# Reading an interface on a GIY-YIG nuclease family protein

Here are the two chains, starting with the target, a GIY-YIG nuclease family protein from Eubacteriales: MAYIYKIVNKINNKVYIGQTTDTVEKRFQEHIAESLRNRSKNRPLYKAFLKYGIENFYIEAIETLPADTATLQQREIFWIAFYKSFCGDSDS

And here is the starting binder, a small helical protein of 87 residues: ELSELSDRELFAKVASHSPAEGARIRYRYVGKNPEARRIFMDYMGFGMPAEEVAREYGVDERSLRRAFAKIRRETKRVYRRLRRLAQ

Computed backbone of the complex, before any changes:
């Protein structure tokens, strides 16, 4: 099985959508570890971790589904559109 | 006018109007390739400049920009069709 998850910034309520075949908590710890090892990377989630502090983020699974690539990609886009996570800032 | 929208803004309009069409467009150019999906999302989803995406993933910037230009052309065509159907 696979999951669509959200990572939420509690400071500004911005939502980052992703997918995983691990538990969402394992995925969250992977992101945290990556962000600490790769401080200079330009990945938007990790820049946000640096700016706001990881203690202000949480992860939550929002959909469980079979690990079918096409279906996962469709559902990921759906949730990104639902939360309007395509914006580069708050006014898009 | 569509010509004034960034690639990201245009794709976001299509995906918000019809998530199914947004997903179809992405899958056409990304397929099952996880790295291509990450490249697409950093550029189209999170607004990372093409130059930075190319550098981050070690890919040829010119080839990357050509791919995004093809995506933009298809996205515009799909958006215009969706607008007509909504009338």
């Amino acid at each position: 099985m696979a999951y669509i998850y959200k990572i939420v910034n509690k400071i500004n309520n911005k939502v980052y959508i992703g997918q995983t075949t691990d538990t969402v908590e394992k995925r969250f710890q992977e992101h945290i570890a990556e962000s600490l090892r790769n401080r200079s990377k330009n990945r938007p989630l990790y820049k946000a971790f640096l700016k706001y502090g990881i203690e202000n983020f949480y992860i939550e699974a929002i959909e469980t589904l079979p690990a079918d690539t096409a279906t996962l990609q469709q559902r990921e886009i759906f949730w990104i559109a639902f939360y309007k996570s395509f914006c580069g800032d708050s006014d898009s | 006018e569509l010509s004034e929208l960034s690639d990201r803004e245009l794709f976001a309009k299509v995906a918000s109007h019809s998530p199914a069409e947004g997903a179809r467009i992405r899958y056409r150019y990304v397929g099952k390739n996880p790295e291509a999906r990450r490249i697409f999302m950093d550029y189209m989803g999170f607004g990372m400049p093409a130059e930075e995406v190319a550098r981050e993933y070690g890919v040829d910037e010119r080839s990357l920009r050509r791919a995004f230009a093809k995506i933009r052309r298809e996205t515009k065509r799909v958006y215009r069709r969706l607008r007509r159907l909504a009338q």

Where does the binder sit? Its helices lie mainly against a target helix that offers Gln73, Glu76, Ile77 and Ile80, a mix of polar, acidic and greasy side chains. To one side are the strand residues Tyr16, Ile17 and Gln19. Around the edges run loops, one rich in positive charge near Arg43, another carrying Phe86 and Cys87. GIY-YIG domains are best known for cutting DNA.

Keep one caution in mind throughout: every structure and every binding effect here is computed, and however plausible it looks, none has been measured.

Each variant is built on the parent, the best design so far, and is compared with it.

## 1. R26L, R37L and G45L

How does changing Arg26, Arg37 and Gly45 all to leucine alter affinity for the target? It probably lowers it. In the parent, Arg26 on binder helix 2 and Arg37 on helix 3 both form salt bridges with the target's Glu76 and pack on Gln73. Gly45, also on helix 3, only grazes the loop at Ser85 to Cys87. Leucine carries no charge, so both salt bridges must go, which may be part of the cost. The model places none of the new side chains reliably, and the three mutations cannot be separated. The parent stays.

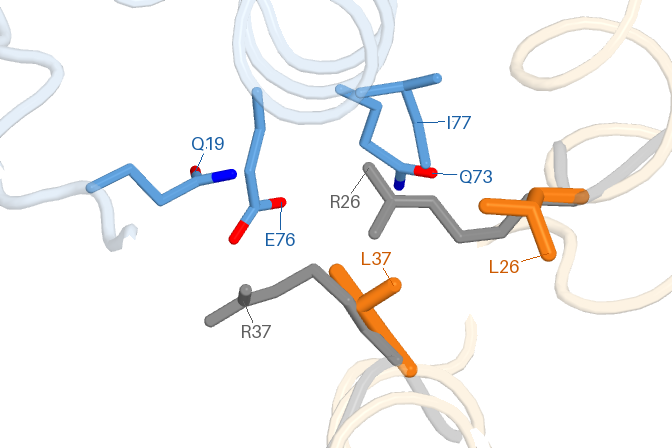
R26L and R37L, laid onto the earlier design's pose, with target residues Gln19, Gln73, Glu76 and Ile77; old side chains are gray, new ones orange and the target's blue. Only one of the repeated predictions is pictured each time, with dashes for its possible hydrogen bonds; only those that persist from model to model count as bonds in the text.

## 2. F11A, G31N and E56D

What binding should we expect of this variant, relative to the parent? Likely impaired. Phe11 on helix 1 packs on the target's Ile77 and Phe86, Gly31 in a loop makes a backbone hydrogen bond to Gln73, and Glu56 on helix 4 pairs with the target's Lys41. Alanine is far smaller than phenylalanine, so lost greasy contact is a reasonable suspect. With three mutations and no dependable pose, though, it is only a suspect. The parent is kept.

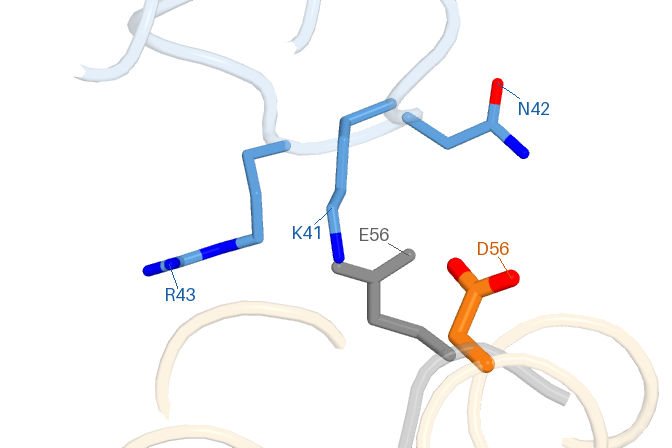
E56D, laid onto the earlier design's pose, with target residues Lys41, Asn42 and Arg43.

## 3. M48I and E56G

Is it true that M48I and E56G together would leave binding unaffected? No, binding would be expected to drop. Met48, in a loop, packs on the target's Asn42, and Glu56 forms its salt bridge with Lys41. Glycine has no side chain, so that charge pairing cannot survive, and this may contribute to the loss. How much belongs to isoleucine at 48 is unknown. The parent again carries forward unchanged.

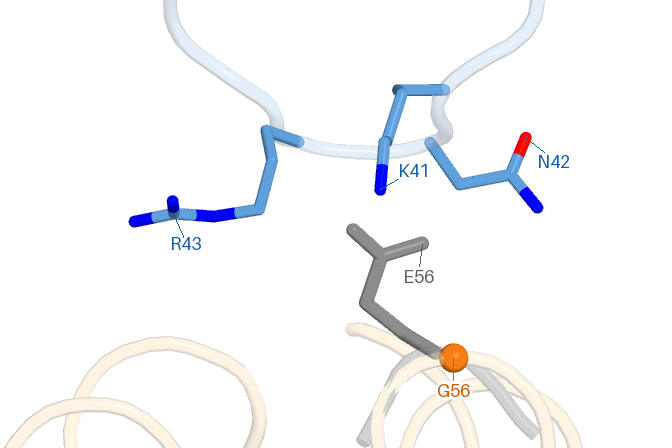
E56G, laid onto the earlier design's pose, with target residues Lys41, Asn42 and Arg43.

## 4. P19F, E52R and R55Y

Can this trio be regarded as beneficial for engaging the target? No, it is predicted to be detrimental. Pro19 on helix 2 packs on the target's Phe78. Glu52 on helix 4 lies near Asn42, touching it only lightly, and Arg55 has no lasting contact. E52R puts a positive charge beside a part of the target that is already basic, so repulsion is one possible reason. The model does not settle where the new residues go, and the parent remains.

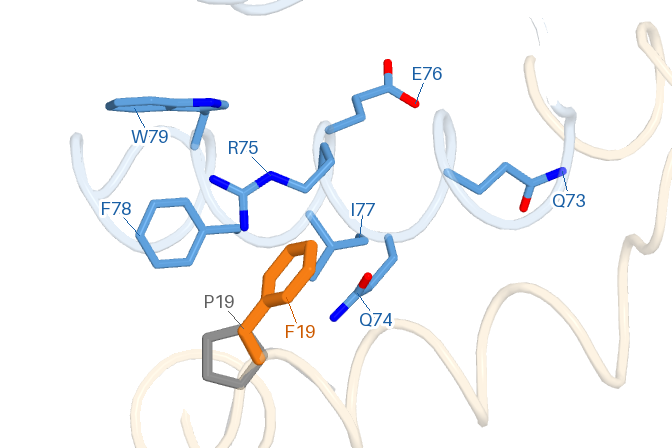
P19F, laid onto the earlier design's pose, with target residues Gln73 to Trp79.

## 5. R37K

How does R37K, a single mutation on helix 3, change affinity? It probably raises it. Arg37 packs on the target's Gln19 and Gln73 and pairs with Glu76. Lys37 gives up the packing but keeps the salt bridge, as its positive charge allows. Nearby, Pro19 now also reaches Ile77 and Ala23 shifts from Ile77 to Gln73, while Arg26 loses its hydrogen bond to the backbone of Gln73. That is a mixed exchange, and it does not fully explain the gain. Lys37 is carried forward in the new parent.

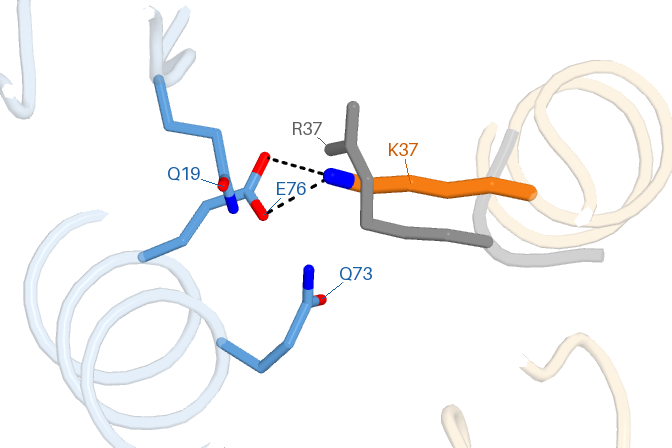
R37K with target residues Gln19, Gln73 and Glu76.

## 6. D42Q and M48L

What outcome is expected of D42Q with M48L, relative to the parent? Likely strongly impaired. Asp42 on helix 3 forms a salt bridge with the target's Arg43, and Met48 packs on Pro44. Glutamine is polar but neutral, so it cannot replace that charge pairing, which plausibly matters here. Leucine at 48 is a gentler change, yet this pair cannot show whether it is harmless. The parent, with Lys37, stands.

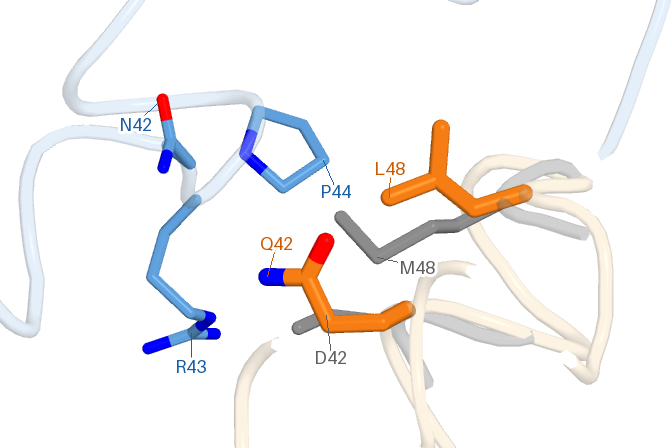
D42Q and M48L, laid onto the earlier design's pose, with target residues Asn42, Arg43 and Pro44.

## 7. R26K

Is it true that R26K, another arginine-to-lysine swap, would leave binding unaffected? No, binding is predicted to drop sharply. Arg26 hydrogen-bonds to the target's Gln73, pairs with Glu76 and packs on Ile77. Lysine keeps the positive charge, so loss of charge cannot be the reason. Since the model offers no reliable position for Lys26, the contacts leave the result unexplained. The lesson is a modest one: the same swap can fare very differently at two positions facing the same glutamate. Arg26 stays in the parent.

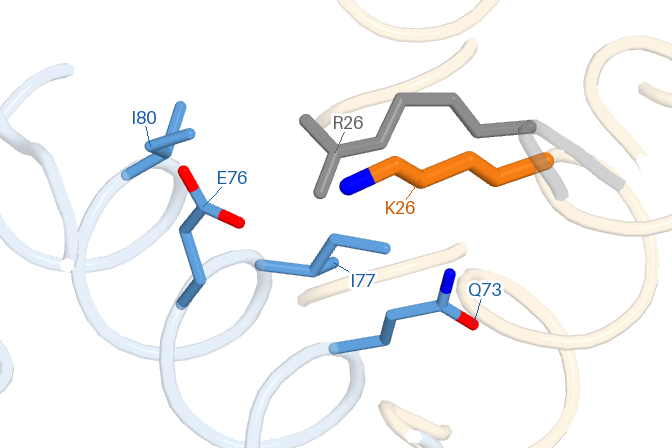
R26K with target residues Gln73, Glu76, Ile77 and Ile80.

## 8. A23N and G45R

Can A23N and G45R together be regarded as beneficial? No, the pair is predicted to be heavily detrimental. Ala23 on helix 2 packs on the target's Gln73 and Gln74, while Gly45 skims Ser85, Phe86 and Cys87. Arginine is far bulkier than glycine, so crowding at 45 is a fair guess, but the two mutations are not tested apart and their contacts cannot be read. The parent does not change.

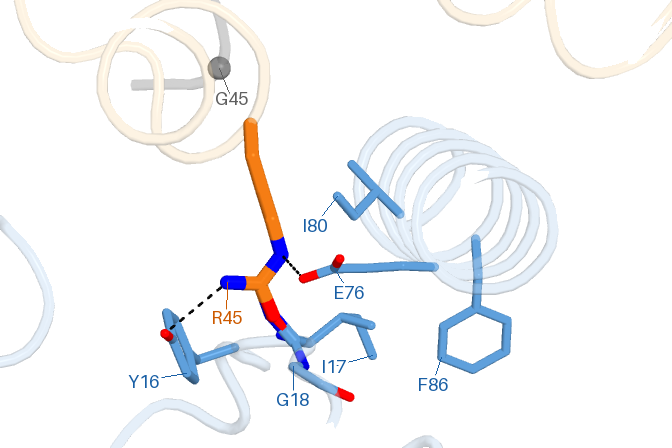
G45R with target residues Tyr16, Ile17, Gly18, Glu76, Ile80 and Phe86.

## 9. P19V, A23L and R26N

How do these three helix 2 mutations change affinity? They probably lower it a great deal. The parent's Pro19 packs on Ile77 and Phe78, Ala23 on Gln73 and Gln74, and Arg26 holds Gln73 and Glu76. Asparagine is neutral, so the salt bridge to Glu76 is lost, a possible contributor. Valine and leucine are both greasy, yet they do not rescue the variant. No single mutation can be blamed, and the parent persists.

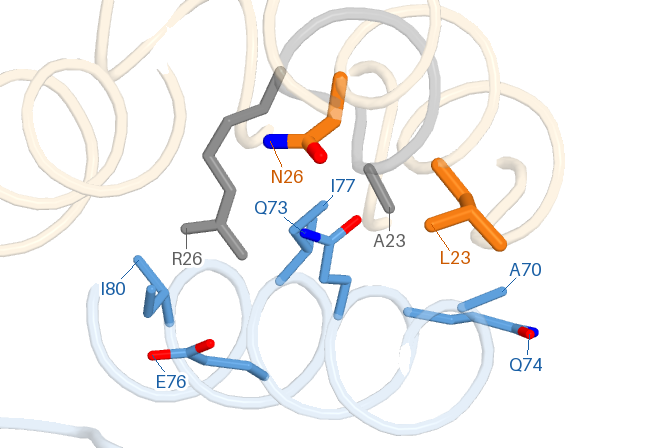
A23L and R26N with target residues Ala70, Gln73, Gln74, Glu76, Ile77 and Ile80.

## 10. S16K

What is expected of S16K, on helix 1, relative to the parent? Likely comparable binding. Ser16 only brushes the target's Ala81, and Lys16 does little more, brushing Ala81 and Ser85. A residue with so little contact probably has little to lose. Elsewhere, Phe11, Ala12 and Ala15 let go of Phe86 while Met41 picks up Ile80, and the prediction hardly moves. With no gain to justify it, Lys16 is not carried forward.

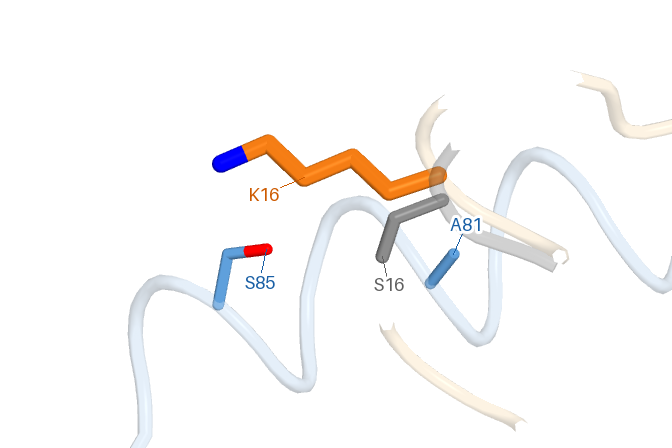
S16K with target residues Ala81 and Ser85.

## 11. R8S, G45I and Y57R

Is it true that this set would leave binding unaffected? No, a large drop is predicted. Arg8 on helix 1 hydrogen-bonds to the backbone of the target's Phe86 and packs on Cys87, Gly45 lies lightly along the same loop, and Tyr57 on helix 4 hydrogen-bonds to Arg43. Y57R sets a positive charge near the positive Arg43, which may hurt. The share due to each mutation stays open, and the parent holds.

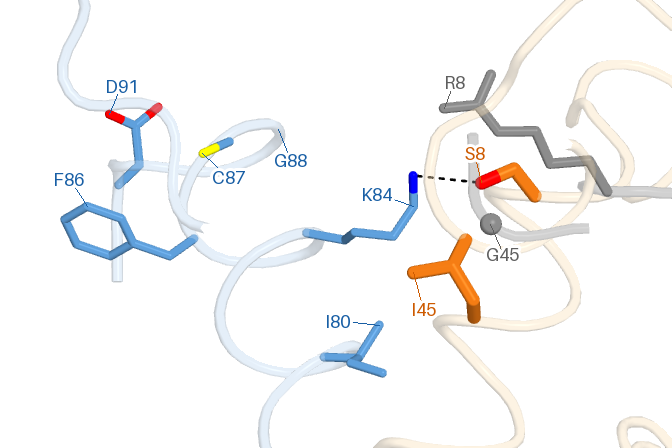
R8S and G45I with target residues Ile80, Lys84, Phe86, Cys87, Gly88 and Asp91.

## 12. R8M, P19Y and G45I

Can this combination be regarded as beneficial? No, it is predicted to be strongly detrimental. Arg8 and Gly45 face the Phe86 loop as before, and Pro19 packs on Ile77 and Phe78. Methionine's side chain cannot form the hydrogen bond that Arg8 makes, so that contact is probably lost. Tyrosine at 19 and isoleucine at 45 are both much larger than what they replace, but nothing here isolates their effects. The parent is retained.

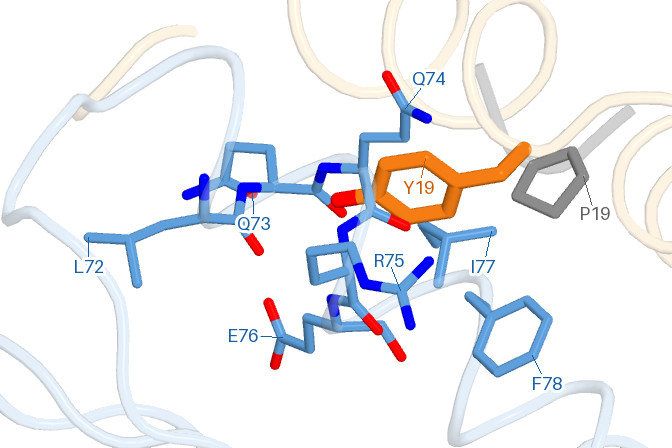
P19Y, laid onto the earlier design's pose, with target residues Leu72 to Phe78.

## 13. D42A

How does D42A alone change affinity? It probably lowers it a great deal. Asp42 has one listed contact, the salt bridge with the target's Arg43, and alanine cannot make it. This time nothing else is altered, so the loss belongs to position 42. The likely reason is the missing negative charge, which also fits the earlier variant with glutamine here. Asp42 stays.

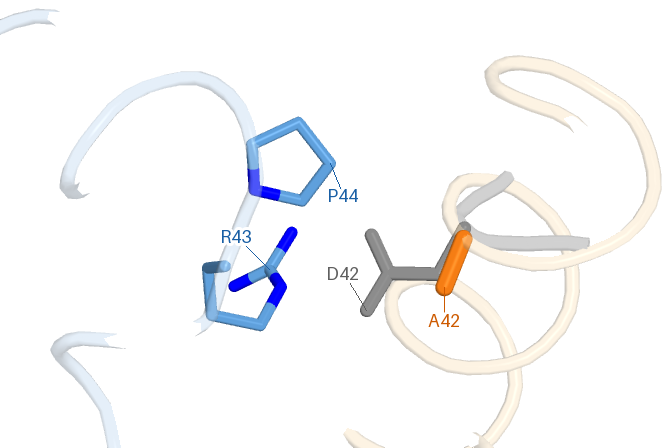
D42A, laid onto the earlier design's pose, with target residues Arg43 and Pro44.

## 14. R8S and G45T

What is expected of R8S with G45T, relative to the parent? Likely a large improvement. Arg8 gives up its hydrogen bond to the backbone of Phe86 and its packing on Cys87; Ser8 hydrogen-bonds to the target's Lys84 instead. Position 45, which barely met the target as glycine, now makes a backbone hydrogen bond to Lys84. Phe11, Ala12 and Ala15 lose Phe86, and Met41 gains Ile80. The new polar contacts may outweigh those losses, though the two mutations cannot be credited separately. Both Ser8 and Thr45 enter the new parent.

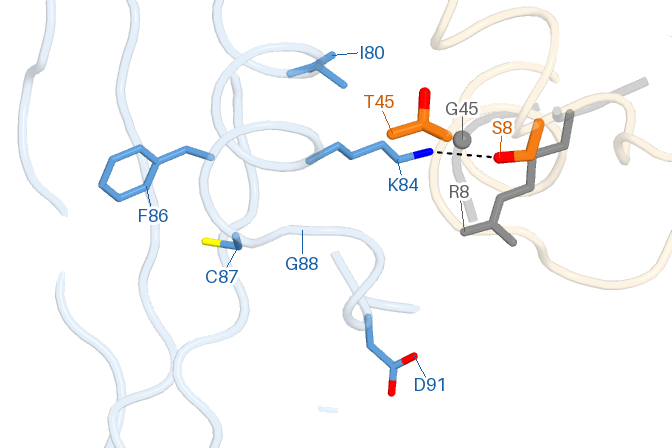
R8S and G45T with target residues Ile80, Lys84, Phe86, Cys87, Gly88 and Asp91.

## 15. A12W, P19M and R26Q

Is it true that A12W, P19M and R26Q would leave binding unaffected? No, a large drop is predicted. Yet look at the contacts: Trp12 packs on Ile77, Ile80, Ala81 and Lys84, where Ala12 merely brushed Lys84, and Met19 keeps Pro19's contacts with Ile77 and Phe78. Gln26, however, only skims Ile77, and the polar links to Gln73 and Glu76 are gone. That loss may weigh in, but the trio is not separable. More contact does not guarantee better predicted binding. The parent remains.

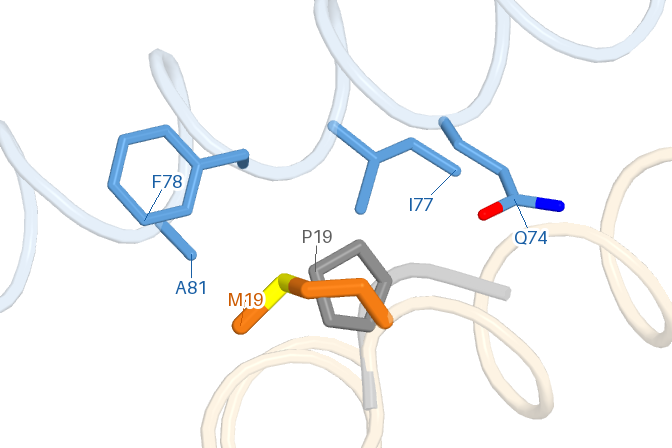
P19M with target residues Gln74, Ile77, Phe78 and Ala81.

## 16. P19L

Can P19L, on its own, be regarded as beneficial? No, it is predicted to be strongly detrimental. Pro19 packs on the target's Ile77 and Phe78. Leucine is greasy too, so a loss of hydrophobic character does not explain the fall. Proline's unusually rigid backbone may be what matters, but the contacts cannot confirm it. Because this mutation stands alone, the cost does belong to position 19. Pro19 is kept.

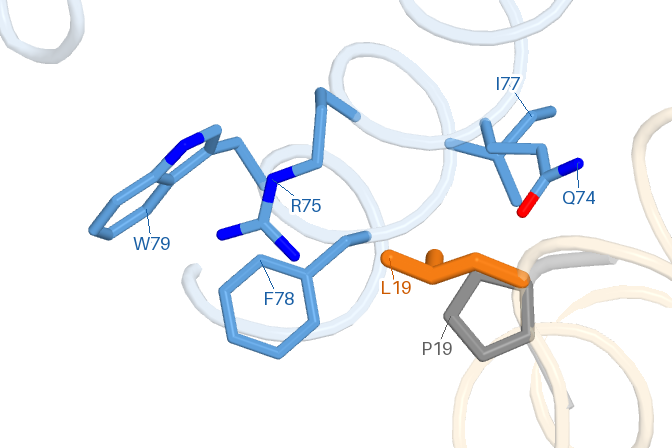
P19L, laid onto the earlier design's pose, with target residues Gln74, Arg75, Ile77, Phe78 and Trp79.

## 17. A23F, R26L and F46Y

How do these three mutations change affinity? They probably raise it. Phe23 packs on Ala70 as well as Gln73 and Gln74, which Ala23 already touched. Leu26 gives up Arg26's links to Gln73 and Glu76 but packs on Gln73 and Ile77. On helix 3, Tyr46 keeps Phe46's packing on Tyr16 and Pro44 and adds a hydrogen bond to the backbone of Ile17. Phe11, Ala12 and Ala15 also regain Phe86. The added aromatic and polar contacts plausibly help, but only the set is tested. All three mutations are carried forward.

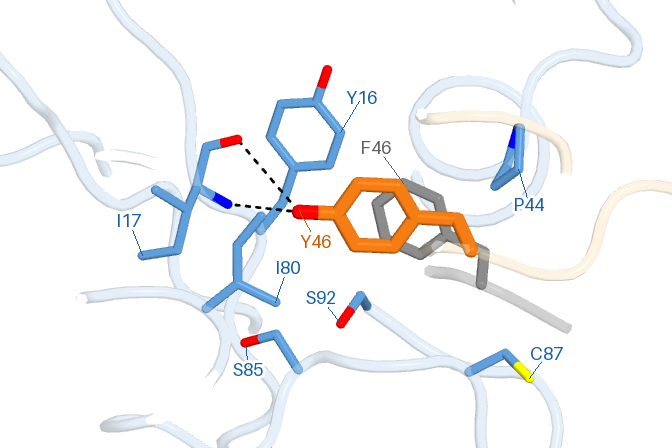
F46Y with target residues Tyr16, Ile17, Pro44, Ile80, Ser85, Cys87 and Ser92.

## What this target wants from a binder

The last parent is the best design overall, predicted to bind far better than the start. It carries R8S, A23F, R26L, R37K, G45T and F46Y: ELSELSDSELFAKVASHSPAEGFRILYRYVGKNPEAKRIFMDYMTYGMPAEEVAREYGVDERSLRRAFAKIRRETKRVYRRLRRLAQ

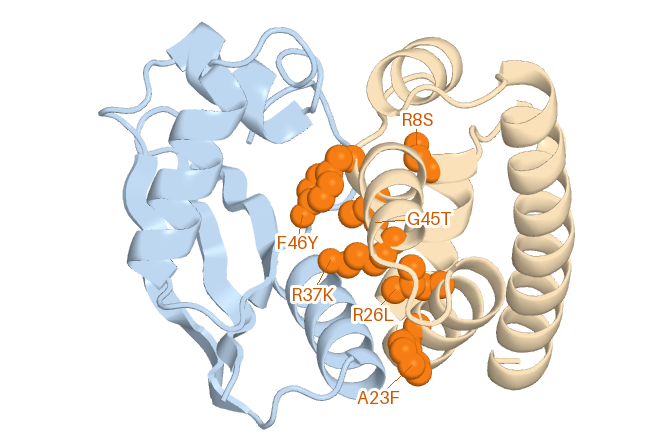
The whole final complex, target pale blue and binder pale orange, with the side chains that differ from the start shown as orange spheres.

So what do the predictions favor? At position 42, a negative charge to meet the target's Arg43: alanine alone is costly, and glutamine fares badly in company. At 19, proline: leucine alone is costly, and no combination replacing this proline does well. At 37, lysine, which still pairs with Glu76 and is preferred to arginine.

Position 26 needs more care. Lysine alone looks poor, yet leucine is accepted beside Phe23 and Tyr46, having failed alongside other leucines. Its neighbours may decide its value. At 23, a broad aromatic side chain over Ala70, Gln73 and Gln74 looks promising, and at 46 a tyrosine that packs on Tyr16 and Pro44 while bonding to Ile17, though these two succeed only together with Leu26.

Near the Phe86 loop, threonine at 45 with serine at 8 is favored as a pair. Leucine, isoleucine and arginine at 45 appear only in variants that lose, so bulk there is best treated with suspicion. On helix 4, keeping Glu52, Glu56 and Tyr57 near the target's basic residues is the cautious choice, since changes there appear only in losing combinations. Position 16, at the margin, seems to matter little.

Above all, avoid giving up a matched charge without a tested reason, and avoid judging a mutation by the number of contacts it adds.